Engineer: The target is a P-II family nitrogen regulator from a Planctomycetota bacterium, possibly one domain of it, and the binder is a 67-residue minibinder. These are the two starting sequences.

Target sequence: MKLVVGIVRPERLEAVKEELARAKVFRLTVSDAQGFAPTDGPGAASAAAAYARAAGGAEPVRKVKLEVAVNEPFVEPTVQAILRGANGGEGASNSSGGDGVVFVLPLDEAVRIRTGERGPEAI

Starting binder sequence: DDEYEVFVIKDKDGKVVAIFIVIYDEAMTAKDALKELGIDEKDVKTQTGKAILDGKKRPAIVFTFKQ

The predicted pose of the binder on its target:
Amino acid sequence: MKLVVGIVRPERLEAVKEELARAKVFRLTVSDAQGFAPTDGPGAASAAAAYARAAGGAEPVRKVKLEVAVNEPFVEPTVQAILRGANGGEGASNSSGGDGVVFVLPLDEAVRIRTGERGPEAI
Amino acid sequence: DDEYEVFVIKDKDGKVVAIFIVIYDEAMTAKDALKELGIDEKDVKTQTGKAILDGKKRPAIVFTFKQ
């Protein structure tokens, strides 16, 4: 099992949800996120500066975080659905500032609260 | 020329609950990132994985703050 995490522009959220639905992915968690770029040039403090600004309440670029728990056969379809929704179609040569990122992380176990089902059957 | 990109996740109260990192310079480790961010490794759960950004797969690090 993997946790697929998309961080996308807020205006792309509905398009991403539509693409996920086409891939038969209907269960997701959505939350607010903030994106920060490091300062220009190589520097030891660039990530630290970005984090400090976020922790200090600065208003960074708003993003949306989507989380989808999927079994292995659905990992790639889910990744591609998020990428299609985030990028707005044919602009493959230029993501057109539709700067989405997808993370694929290990997921040790899922448990369905309503039924108590565990592992692949829970999702 | 960015060495990495940081995505900060806050809860509804504005508290930082997680940090998602896309690594451009593959020499960077989770310990390096913690040191640069000033984060004690005991305060977070650390995960590694992959990120897809601009059509390219890169290493990823996620720090999730413990309660």
């Amino acid at each position: 099992m993997k946790l697929v995490v998309g961080i996308v522009r807020p205006e792309r959220l509905e398009a991403v949800k539509e693409e996920l639905a086409r891939a038969k992915v209907f269960r997701l968690t959505v939350s607010d996120a903030q994106g920060f770029a490091p300062t220009d040039g190589p520097g030891a403090a660039s990530a630290a500066a970005a984090y400090a600004r976020a922790a200090g309440g600065a208003e960074p670029v708003r993003k949306v975080k989507l989380e989808v728990a999927v079994n292995e056969p659905f990992v790639e379809p889910t990744v591609q659905a998020i990428l299609r929704g985030a990028n707005g179609g044919e602009g493959a040569s230029n993501s057109s500032g539709g700067d989405g990122v997808v993370f694929v992380l290990p997921l040790d176990e899922a448990v369905r609260i309503r039924t108590g089902e565990r592992g692949p059957e829970a999702i | 020329d960015d060495e990495y990109e940081v995505f900060v996740i806050k809860d509804k109260d504005g508290k930082v609950v997680a940090i998602f990192i896309v690594i451009y310079d593959e020499a960077m480790t989770a310990k390096d990132a913690l040191k640069e961010l000033g984060i004690d490794e005991k305060d977070v759960k650390t995960q590694t994985g992959k990120a897809i950004l601009d059509g390219k797969k890169r290493p990823a690090i996620v720090f999730t703050f413990k309660q």

Engineer: How does the starting design sit on the target?

Analyst: Everything here, structures and binding effects alike, is computed rather than measured. In the model, two binder strands do most of the work. On strand 1, Val8 pairs backbone to backbone with the target's Gln34, Phe7 lies against the target's Ile7 and Val101, and Lys10 hydrogen-bonds to the backbone of the target's Ala54. On strand 4, Lys50 and Ile52 pair with the target's Val104 and Val102, while Ile52 also reaches the target's Val79 and Leu83. Between them, Phe20 on strand 2 meets the target's Val5, Ile7, Lys65 and Phe103. Leu37, on the binder's helix, and Ile39, just after it, rest against the target's Tyr51.

Engineer: Take Val6Asp+Lys10Arg, both on strand 1. Is this mutant a stronger binder than the running best, which for now is the starting design?

Analyst: No, the prediction is weaker, so the starting design stays. Val6 touches the target's Ala47; Asp6 loses that and only grazes Phe36 and Tyr51. Arg10 stays beside the target's Gln34 and hydrogen-bonds to it, but gives up Lys10's bond to the Ala54 backbone. Binder residues Tyr4, Val8 and Val16 also lose alanine contacts. A charged Asp probably suits the nonpolar Ala47 poorly, though the two changes can't be separated.

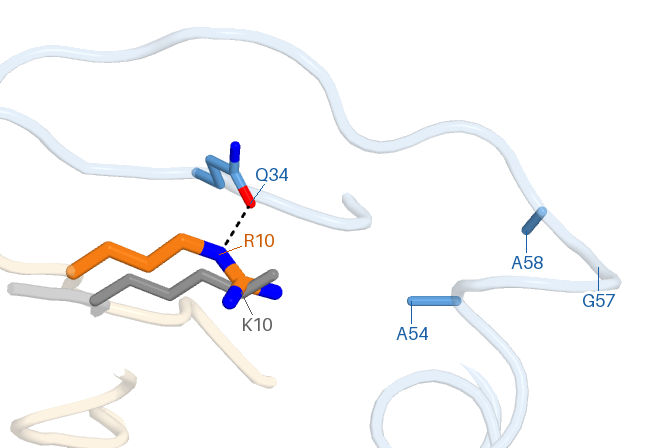
Lys10Arg on the binder, with the old side chain in gray, the new one in orange and the target's Gln34, Ala54, Gly57 and Ala58 in blue. In every panel, a dashed line is a polar contact in that particular model; a bond that most other predictions lack is treated as absent in the text.

Engineer: Is Leu37Ile+Val62Tyr likely to hurt the interaction with the target?

Analyst: Yes, it is predicted to hurt it badly, and the running best is unchanged. Leu37 sits on the helix against the target's Ala48 and Tyr51, and Val62 on strand 5 touches Leu105. With both changed, the model no longer places the binder reliably, so there are no new contacts to interpret. Tyr62 is much bulkier than valine and may not fit, but that is only an inference, and Ile37 may share the blame.

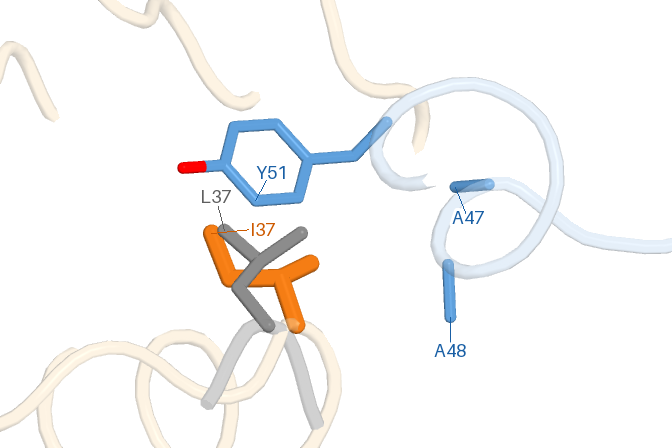
Leu37Ile on the binder, with the target's Ala47, Ala48 and Tyr51.

Engineer: How does Asp1Ser+Lys50Tyr fare against the target compared with the running best?

Analyst: It is predicted to fare better, and this mutant becomes the running best. Residue 1 has no steady target contact either as Asp or as Ser. On strand 4, Tyr50 keeps the backbone pairing with the target's Val104 that Lys50 had, and its side chain now rests on Val104 too. An aromatic ring plausibly suits valine better than a charged lysine does, although Asp1Ser came along with it.

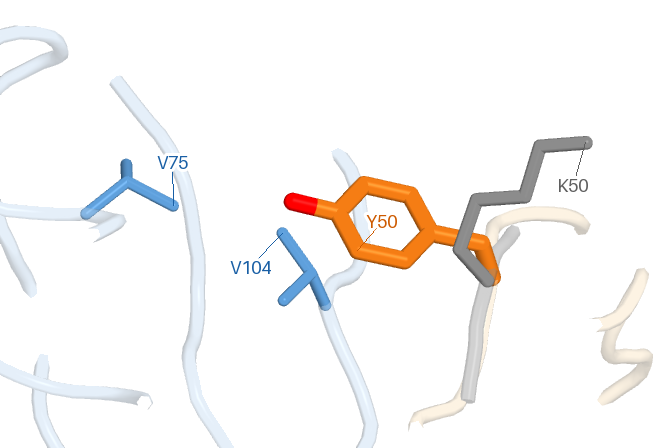
Lys50Tyr on the binder, with the target's Val75 and Val104.

Engineer: Next is Ile21Gly+Tyr50Phe. Is that mutant a stronger binder than the running best?

Analyst: No, it is predicted to be weaker, and the running best stands. Residue 21, on strand 2, only brushes the target's Phe103, before and after. Phe50 keeps both the backbone pairing and the side-chain contact with the target's Val104. The listed contacts therefore don't explain the drop. Glycine is flexible and may loosen strand 2, but the loss of tyrosine's hydroxyl can't be ruled out.

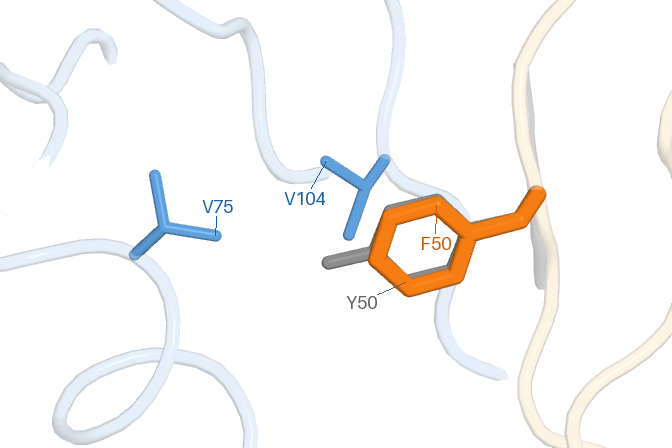
Tyr50Phe on the binder, with the target's Val75 and Val104.

Engineer: Is Val6Ala+Ile39Arg likely to hurt the interaction?

Analyst: Yes, the predicted harm is large, and the mutant is dropped. In the running best, Val6 touches the target's Ala47 and Tyr51, and Ile39 also rests on Tyr51. Ala6 merely grazes Phe36, and Arg39 merely grazes Tyr51. Binder Val8 loses Ala54 and Leu37 loses Ala48. Alanine is probably too short to keep Val6's contacts. Asp6 lost Ala47 as well, but Arg39 clouds the comparison.

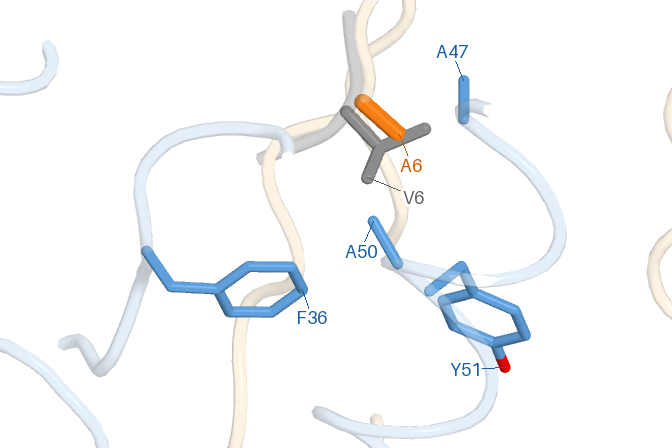
Val6Ala on the binder, with the target's Phe36, Ala47, Ala50 and Tyr51.

Engineer: How does Glu5Phe+Glu36Met fare compared with the running best?

Analyst: It is predicted to fare worse, so nothing carries forward. Glu5 on strand 1 lies against the target's Pro38, and Phe5 does the same. Residue 36 on the helix just grazes Ala48 in both versions. The one listed loss is next door, where binder Leu37 no longer touches Ala48. That may contribute, but it looks small, and the contacts don't settle which change matters.

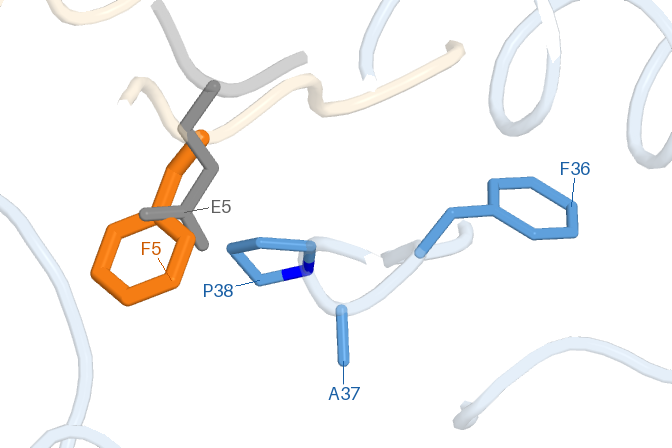
Glu5Phe on the binder, with the target's Phe36, Ala37 and Pro38.

Engineer: Is Asp2Pro+Phe7Trp a stronger binder than the running best?

Analyst: Yes, stronger by prediction, and it becomes the running best. Phe7 on strand 1 touches the target's Ile7, Val101 and Phe103. Trp7 keeps Ile7 and Val101, lets go of Phe103 and reaches Ala37 and Pro38. Pro2 gives up Asp2's contact with Ser46, and binder Ile9 loses Ala33. The larger aromatic surface of tryptophan plausibly pays for those losses, though Asp2Pro may also play a part.

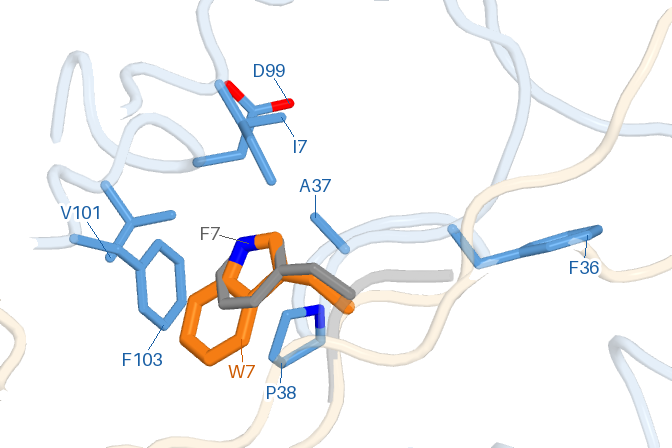
Phe7Trp on the binder, with the target's Ile7, Phe36, Ala37, Pro38, Asp99, Val101 and Phe103.

Engineer: Is Val8Gln+Phe20Tyr likely to hurt the interaction?

Analyst: Yes, it is predicted to hurt it a great deal, and the mutant is set aside. Val8 pairs with the backbone of the target's Phe36 and touches Tyr51 and Ala54. Gln8 pairs with Gln34 instead, adds a hydrogen bond to it, and trades Ala54 for Phe36. Nearby, Lys10 loses its bond to the Ala54 backbone and Val16 loses Ala55. Tyr20 keeps all of Phe20's contacts and adds Lys65. Polar glutamine probably suits the nonpolar Ala54 less well than valine, but the pair isn't separated here.

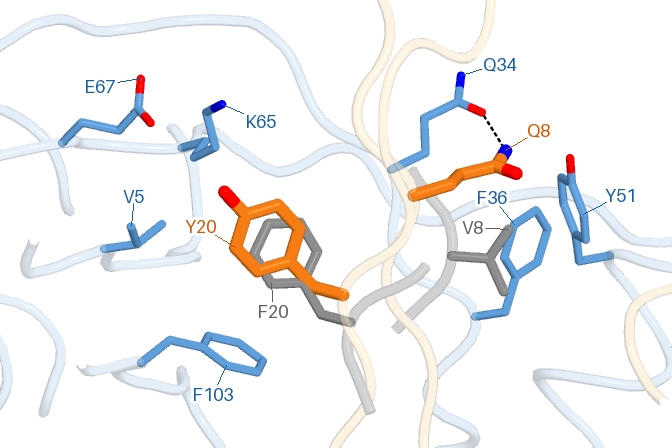
Val8Gln and Phe20Tyr on the binder, with the target's Val5, Gln34, Phe36, Tyr51, Lys65, Glu67 and Phe103.

Engineer: How does Phe20Asp+Phe65His fare against the target?

Analyst: Far worse, according to the prediction, and the running best stays put. Phe20 on strand 2 sits among the target's Val5, Ile7 and Phe103, whereas Phe65 on strand 5 only brushes Tyr51. With both changed, the predicted placement is too uncertain to read contacts from. A charged Asp among those nonpolar residues is a likely cause, though His65 is not cleared.

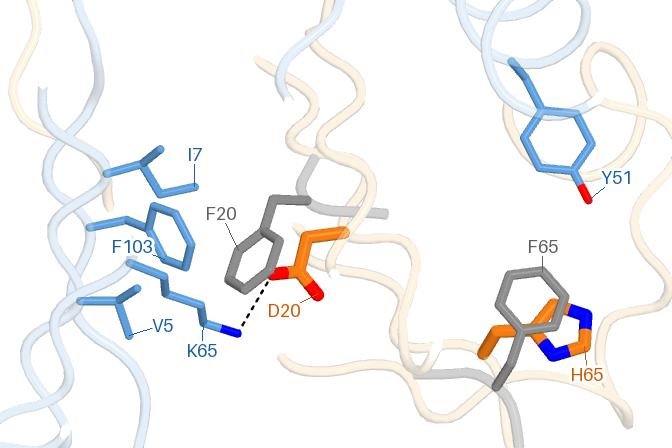
Phe20Asp and Phe65His on the binder, with the target's Val5, Ile7, Tyr51, Lys65 and Phe103.

Engineer: Val8Gln comes up again, now with Tyr24Lys. Is this mutant stronger than the running best?

Analyst: No, it is predicted to be weaker, and it is not kept. Residue 24, in a loop, has no steady target contact in either form. Gln8 again pairs with Gln34 instead of Phe36, hydrogen-bonds to Gln34 and loses Ala54. Lys10's bond to the Ala54 backbone and Val16's contact with Ala55 go too, while Trp7 swaps Ala37 for Phe103. With residue 24 away from the target, Gln8 is the likelier cause, but this doesn't isolate it.

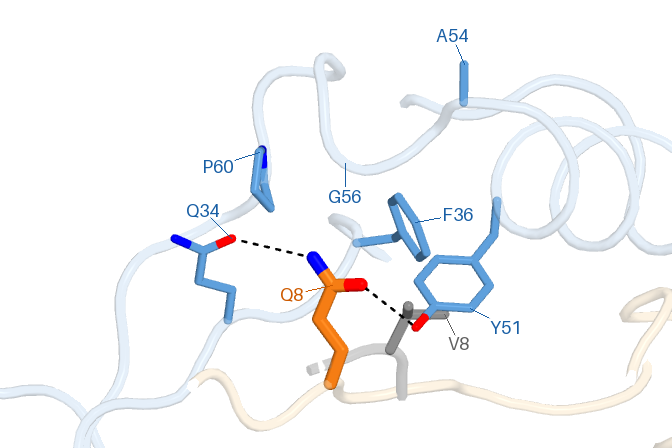
Val8Gln on the binder, with the target's Gln34, Phe36, Tyr51, Ala54, Gly56 and Pro60.

Engineer: And if Val8Gln is joined by Ile19Phe, is that likely to hurt the interaction?

Analyst: Yes, the prediction is that it hurts, and the running best holds. Gln8 shifts its backbone pairing to Gln34 once more and touches Phe36, losing both Tyr51 and Ala54. Ile19 on strand 2 rests on Tyr51, but Phe19 finds no steady contact. Lys10 and Val16 suffer the same losses as before. The larger Phe19 may simply not fit where isoleucine does, so both changes could be at fault.

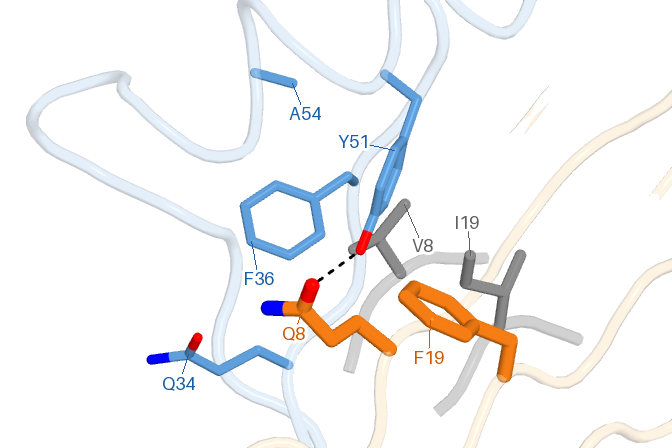
Val8Gln and Ile19Phe on the binder, with the target's Gln34, Phe36, Tyr51 and Ala54.

Engineer: How does Val16Phe+Ile39Met, two loop positions, fare compared with the running best?

Analyst: It is predicted to fare far worse, so neither change is retained. Val16 touches the target's Ala55, and Phe16 adds Tyr51 and Ala54. Ile39's contact with Tyr51 shrinks to a graze with Met39, and binder Leu37 loses Ala48. Trp7, Val8 and Ile9 each gain a contact, so the count of neighbors doesn't explain the result. One possibility is that bulky Phe16 crowds out the fit around Tyr51.

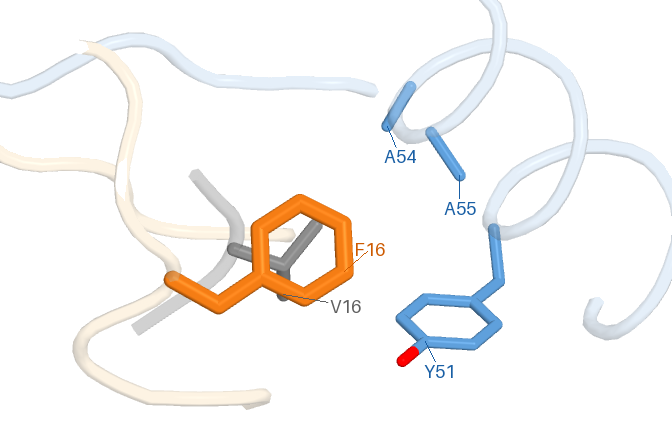
Val16Phe on the binder, with the target's Tyr51, Ala54 and Ala55.

Engineer: Is Phe20Tyr+Leu53Tyr a stronger binder than the running best?

Analyst: Yes, the prediction is stronger, and this mutant is the new running best. Tyr20 keeps Phe20's contacts with the target's Val5, Ile7 and Phe103. On strand 4, Tyr53 stays against Val101, as Leu53 did. Elsewhere, Trp7 regains Phe103, Lys10 hydrogen-bonds to the Gly56 backbone, and the backbone of Asp11 hydrogen-bonds to Gln34. Those gains may account for the improvement, but which tyrosine brings them is unclear.

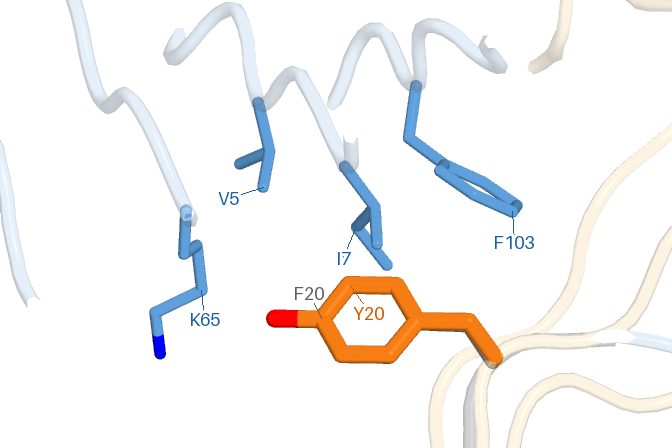
Phe20Tyr on the binder, with the target's Val5, Ile7, Lys65 and Phe103.

Engineer: Is Leu37Ile+Tyr53Asn likely to hurt the interaction?

Analyst: Yes, and the predicted damage is large, so the running best remains. Ile37 still touches the target's Tyr51 but exchanges Ala48 for Ala47. Asn53 only grazes Val101, where Tyr53 rests firmly. Trp7 loses Phe103, and the bonds from Lys10 to the Gly56 backbone and from Asp11 to Gln34 vanish. New contacts from Tyr4, Val6 and Gln47 don't compensate. Small, polar asparagine is probably a poor match for Val101, with Ile37 a possible contributor.

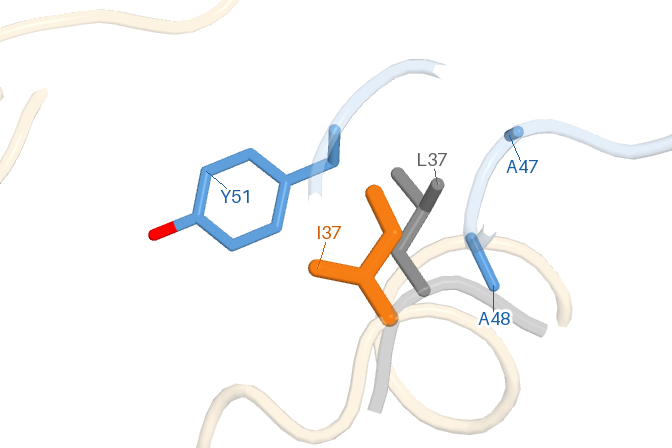
Leu37Ile on the binder, with the target's Ala47, Ala48 and Tyr51.

Engineer: How does Val16Phe+Ile39Arg fare against the target?

Analyst: It is predicted to fare worse, and it goes no further. Phe16 keeps Val16's contacts with Tyr51 and Ala55 and adds Ala54. Arg39 replaces Ile39's nonpolar contact with a hydrogen bond to Tyr51. Meanwhile Lys10 loses the Gly56 backbone, Asp11 loses Gln34 and Leu37 loses Ala48. As with the earlier Phe16 mutant, extra reach at 16 comes with losses elsewhere, perhaps from its bulk, and residue 39 is changed both times.

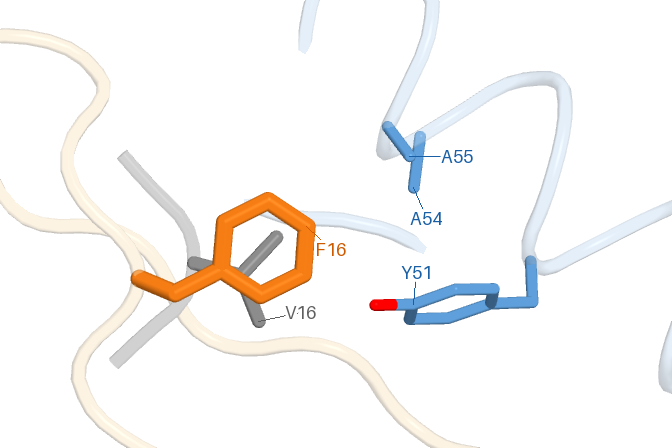
Val16Phe on the binder, with the target's Tyr51, Ala54 and Ala55.

Engineer: Is Lys10Ser+Ala51Met a stronger binder than the running best?

Analyst: No, it is predicted to be far weaker, and the running best is kept. Ser10 retains the backbone pairing with the target's Gln34 but loses Lys10's bonds to the Ala54 and Gly56 backbones, presumably because serine is too short. On strand 4, Met51 keeps Phe103 and adds Val101. Trp7, however, loses Ile7 and Phe103, and Asp11 loses Gln34. Either change could lie behind those wider losses.

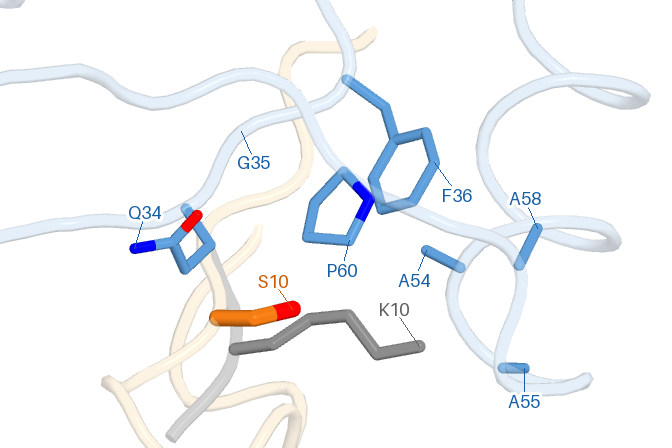
Lys10Ser on the binder, with the target's Gln34, Gly35, Phe36, Ala54, Ala55, Ala58 and Pro60.

Engineer: Is Trp7Phe+Tyr53Leu likely to hurt the interaction?

Analyst: Yes, it likely hurts it, by prediction, and both aromatic residues stay as they are. Phe7 keeps the target's Ala37, Val101 and Phe103 but loses Ile7 and Pro38, as might be expected from a smaller ring. Leu53 still rests on Val101. Lys10's bond to the Gly56 backbone, Asp11's to Gln34 and Val16's contact with Tyr51 also disappear. The result agrees with the earlier gains at 7 and 53 without saying how much each contributes.

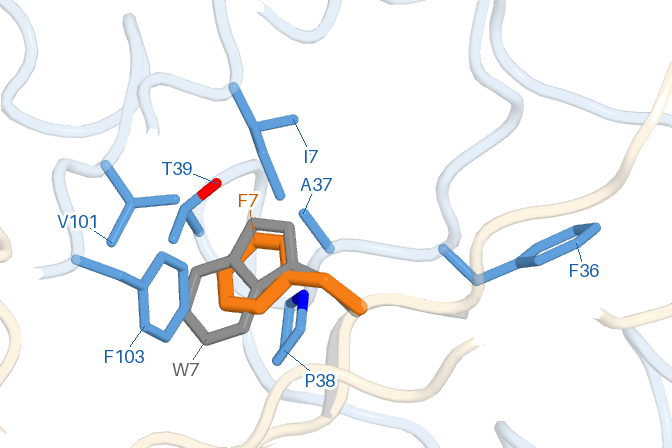
Trp7Phe on the binder, with the target's Ile7, Phe36, Ala37, Pro38, Thr39, Val101 and Phe103.

Engineer: How does Val8Glu+Gln47Val fare compared with the running best?

Analyst: It is predicted to fare far worse, and the running best stands. Glu8 moves the backbone pairing from Phe36 to Gln34 and touches Phe36, but loses Tyr51 and Ala54. Val47 on strand 3 actually improves on Gln47, settling against the target's Leu105 and Pro106. Trp7 loses Ala37 and Pro38. A charged Glu8 is the likelier problem, since it gives up nonpolar contacts while Val47 gains them.

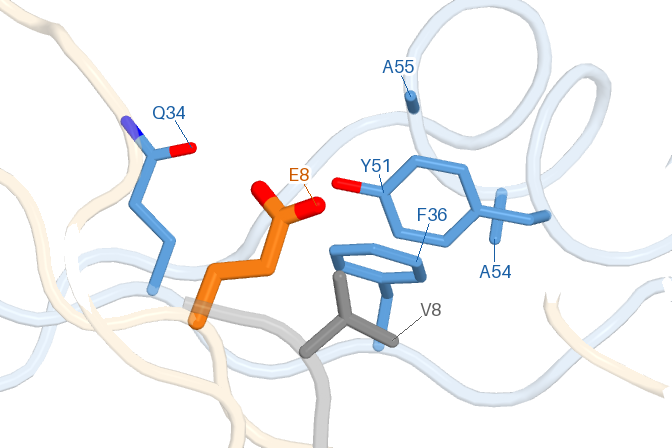
Val8Glu on the binder, with the target's Gln34, Phe36, Tyr51, Ala54 and Ala55.

Engineer: What about Asp11Glu+Tyr50Phe: is it stronger than the running best?

Analyst: No, the prediction is weaker, and it is not adopted. Asp11's backbone hydrogen bond to the target's Gln34 is lost, and Glu11 only grazes that residue. Phe50 keeps both of Tyr50's contacts with Val104. Lys10 loses the Gly56 backbone and Ile52 loses Val79, while Val6 gains Ala47. The lost hydrogen bonds may explain the drop, but Phe50 also accompanied an earlier decline, so the hydroxyl of Tyr50 may matter.

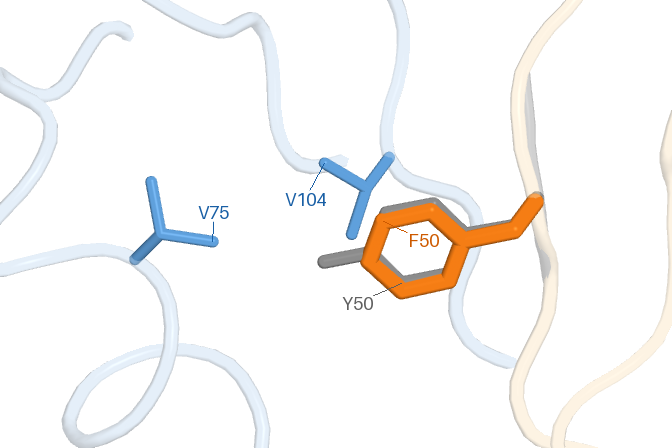
Tyr50Phe on the binder, with the target's Val75 and Val104.

Engineer: Which design is best overall, then?

Analyst: The one carrying Asp1Ser+Asp2Pro+Phe7Trp+Phe20Tyr+Lys50Tyr+Leu53Tyr. It is predicted to bind far better than the starting design, with a confidently modelled interface, though whether it really binds is unknown.

Final binder sequence: SPEYEVWVIKDKDGKVVAIYIVIYDEAMTAKDALKELGIDEKDVKTQTGYAIYDGKKRPAIVFTFKQ

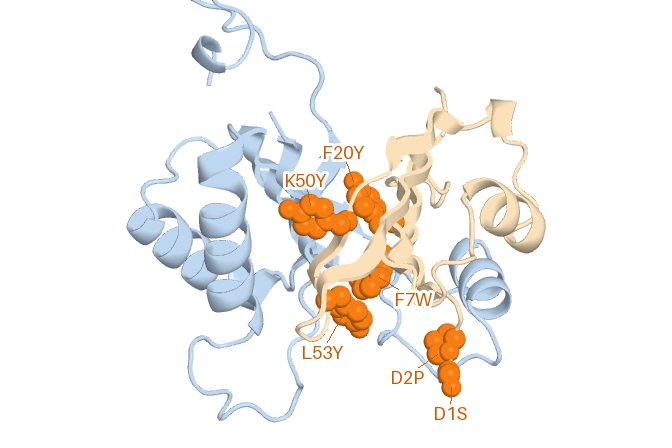
The whole final complex, with the target in pale blue, the binder in pale orange and the side chains that differ from the start as orange spheres.

Engineer: What does this target want from a binder?

Analyst: The predictions favor broad, mostly nonpolar contact along strands 1, 2 and 4, framed by backbone pairing. At 7, a large aromatic is favored, with Trp ahead of Phe in both comparisons, though never alone. At 8, keep valine: every Gln or Glu mutant loses the target's Ala54 and ranks lower. At 10, a lysine that reaches the Ala54 and Gly56 backbones looks useful; Arg and Ser both accompany losses.

At 20, an aromatic suits the target's Val5, Ile7 and Phe103, and Asp is best avoided. Tyr is acceptable there, but its own benefit is unproven. At 50 and 53, tyrosines are favored beside Val104 and Val101, again with partners involved.

Around the target's Tyr51, the safest choices are the original Val6, Val16, Leu37 and Ile39. Every mutant that alters them is predicted to be worse, though always with a second change. Finally, added contacts alone are a poor guide: Phe16 and Met51 both gain neighbors in mutants that rank lower.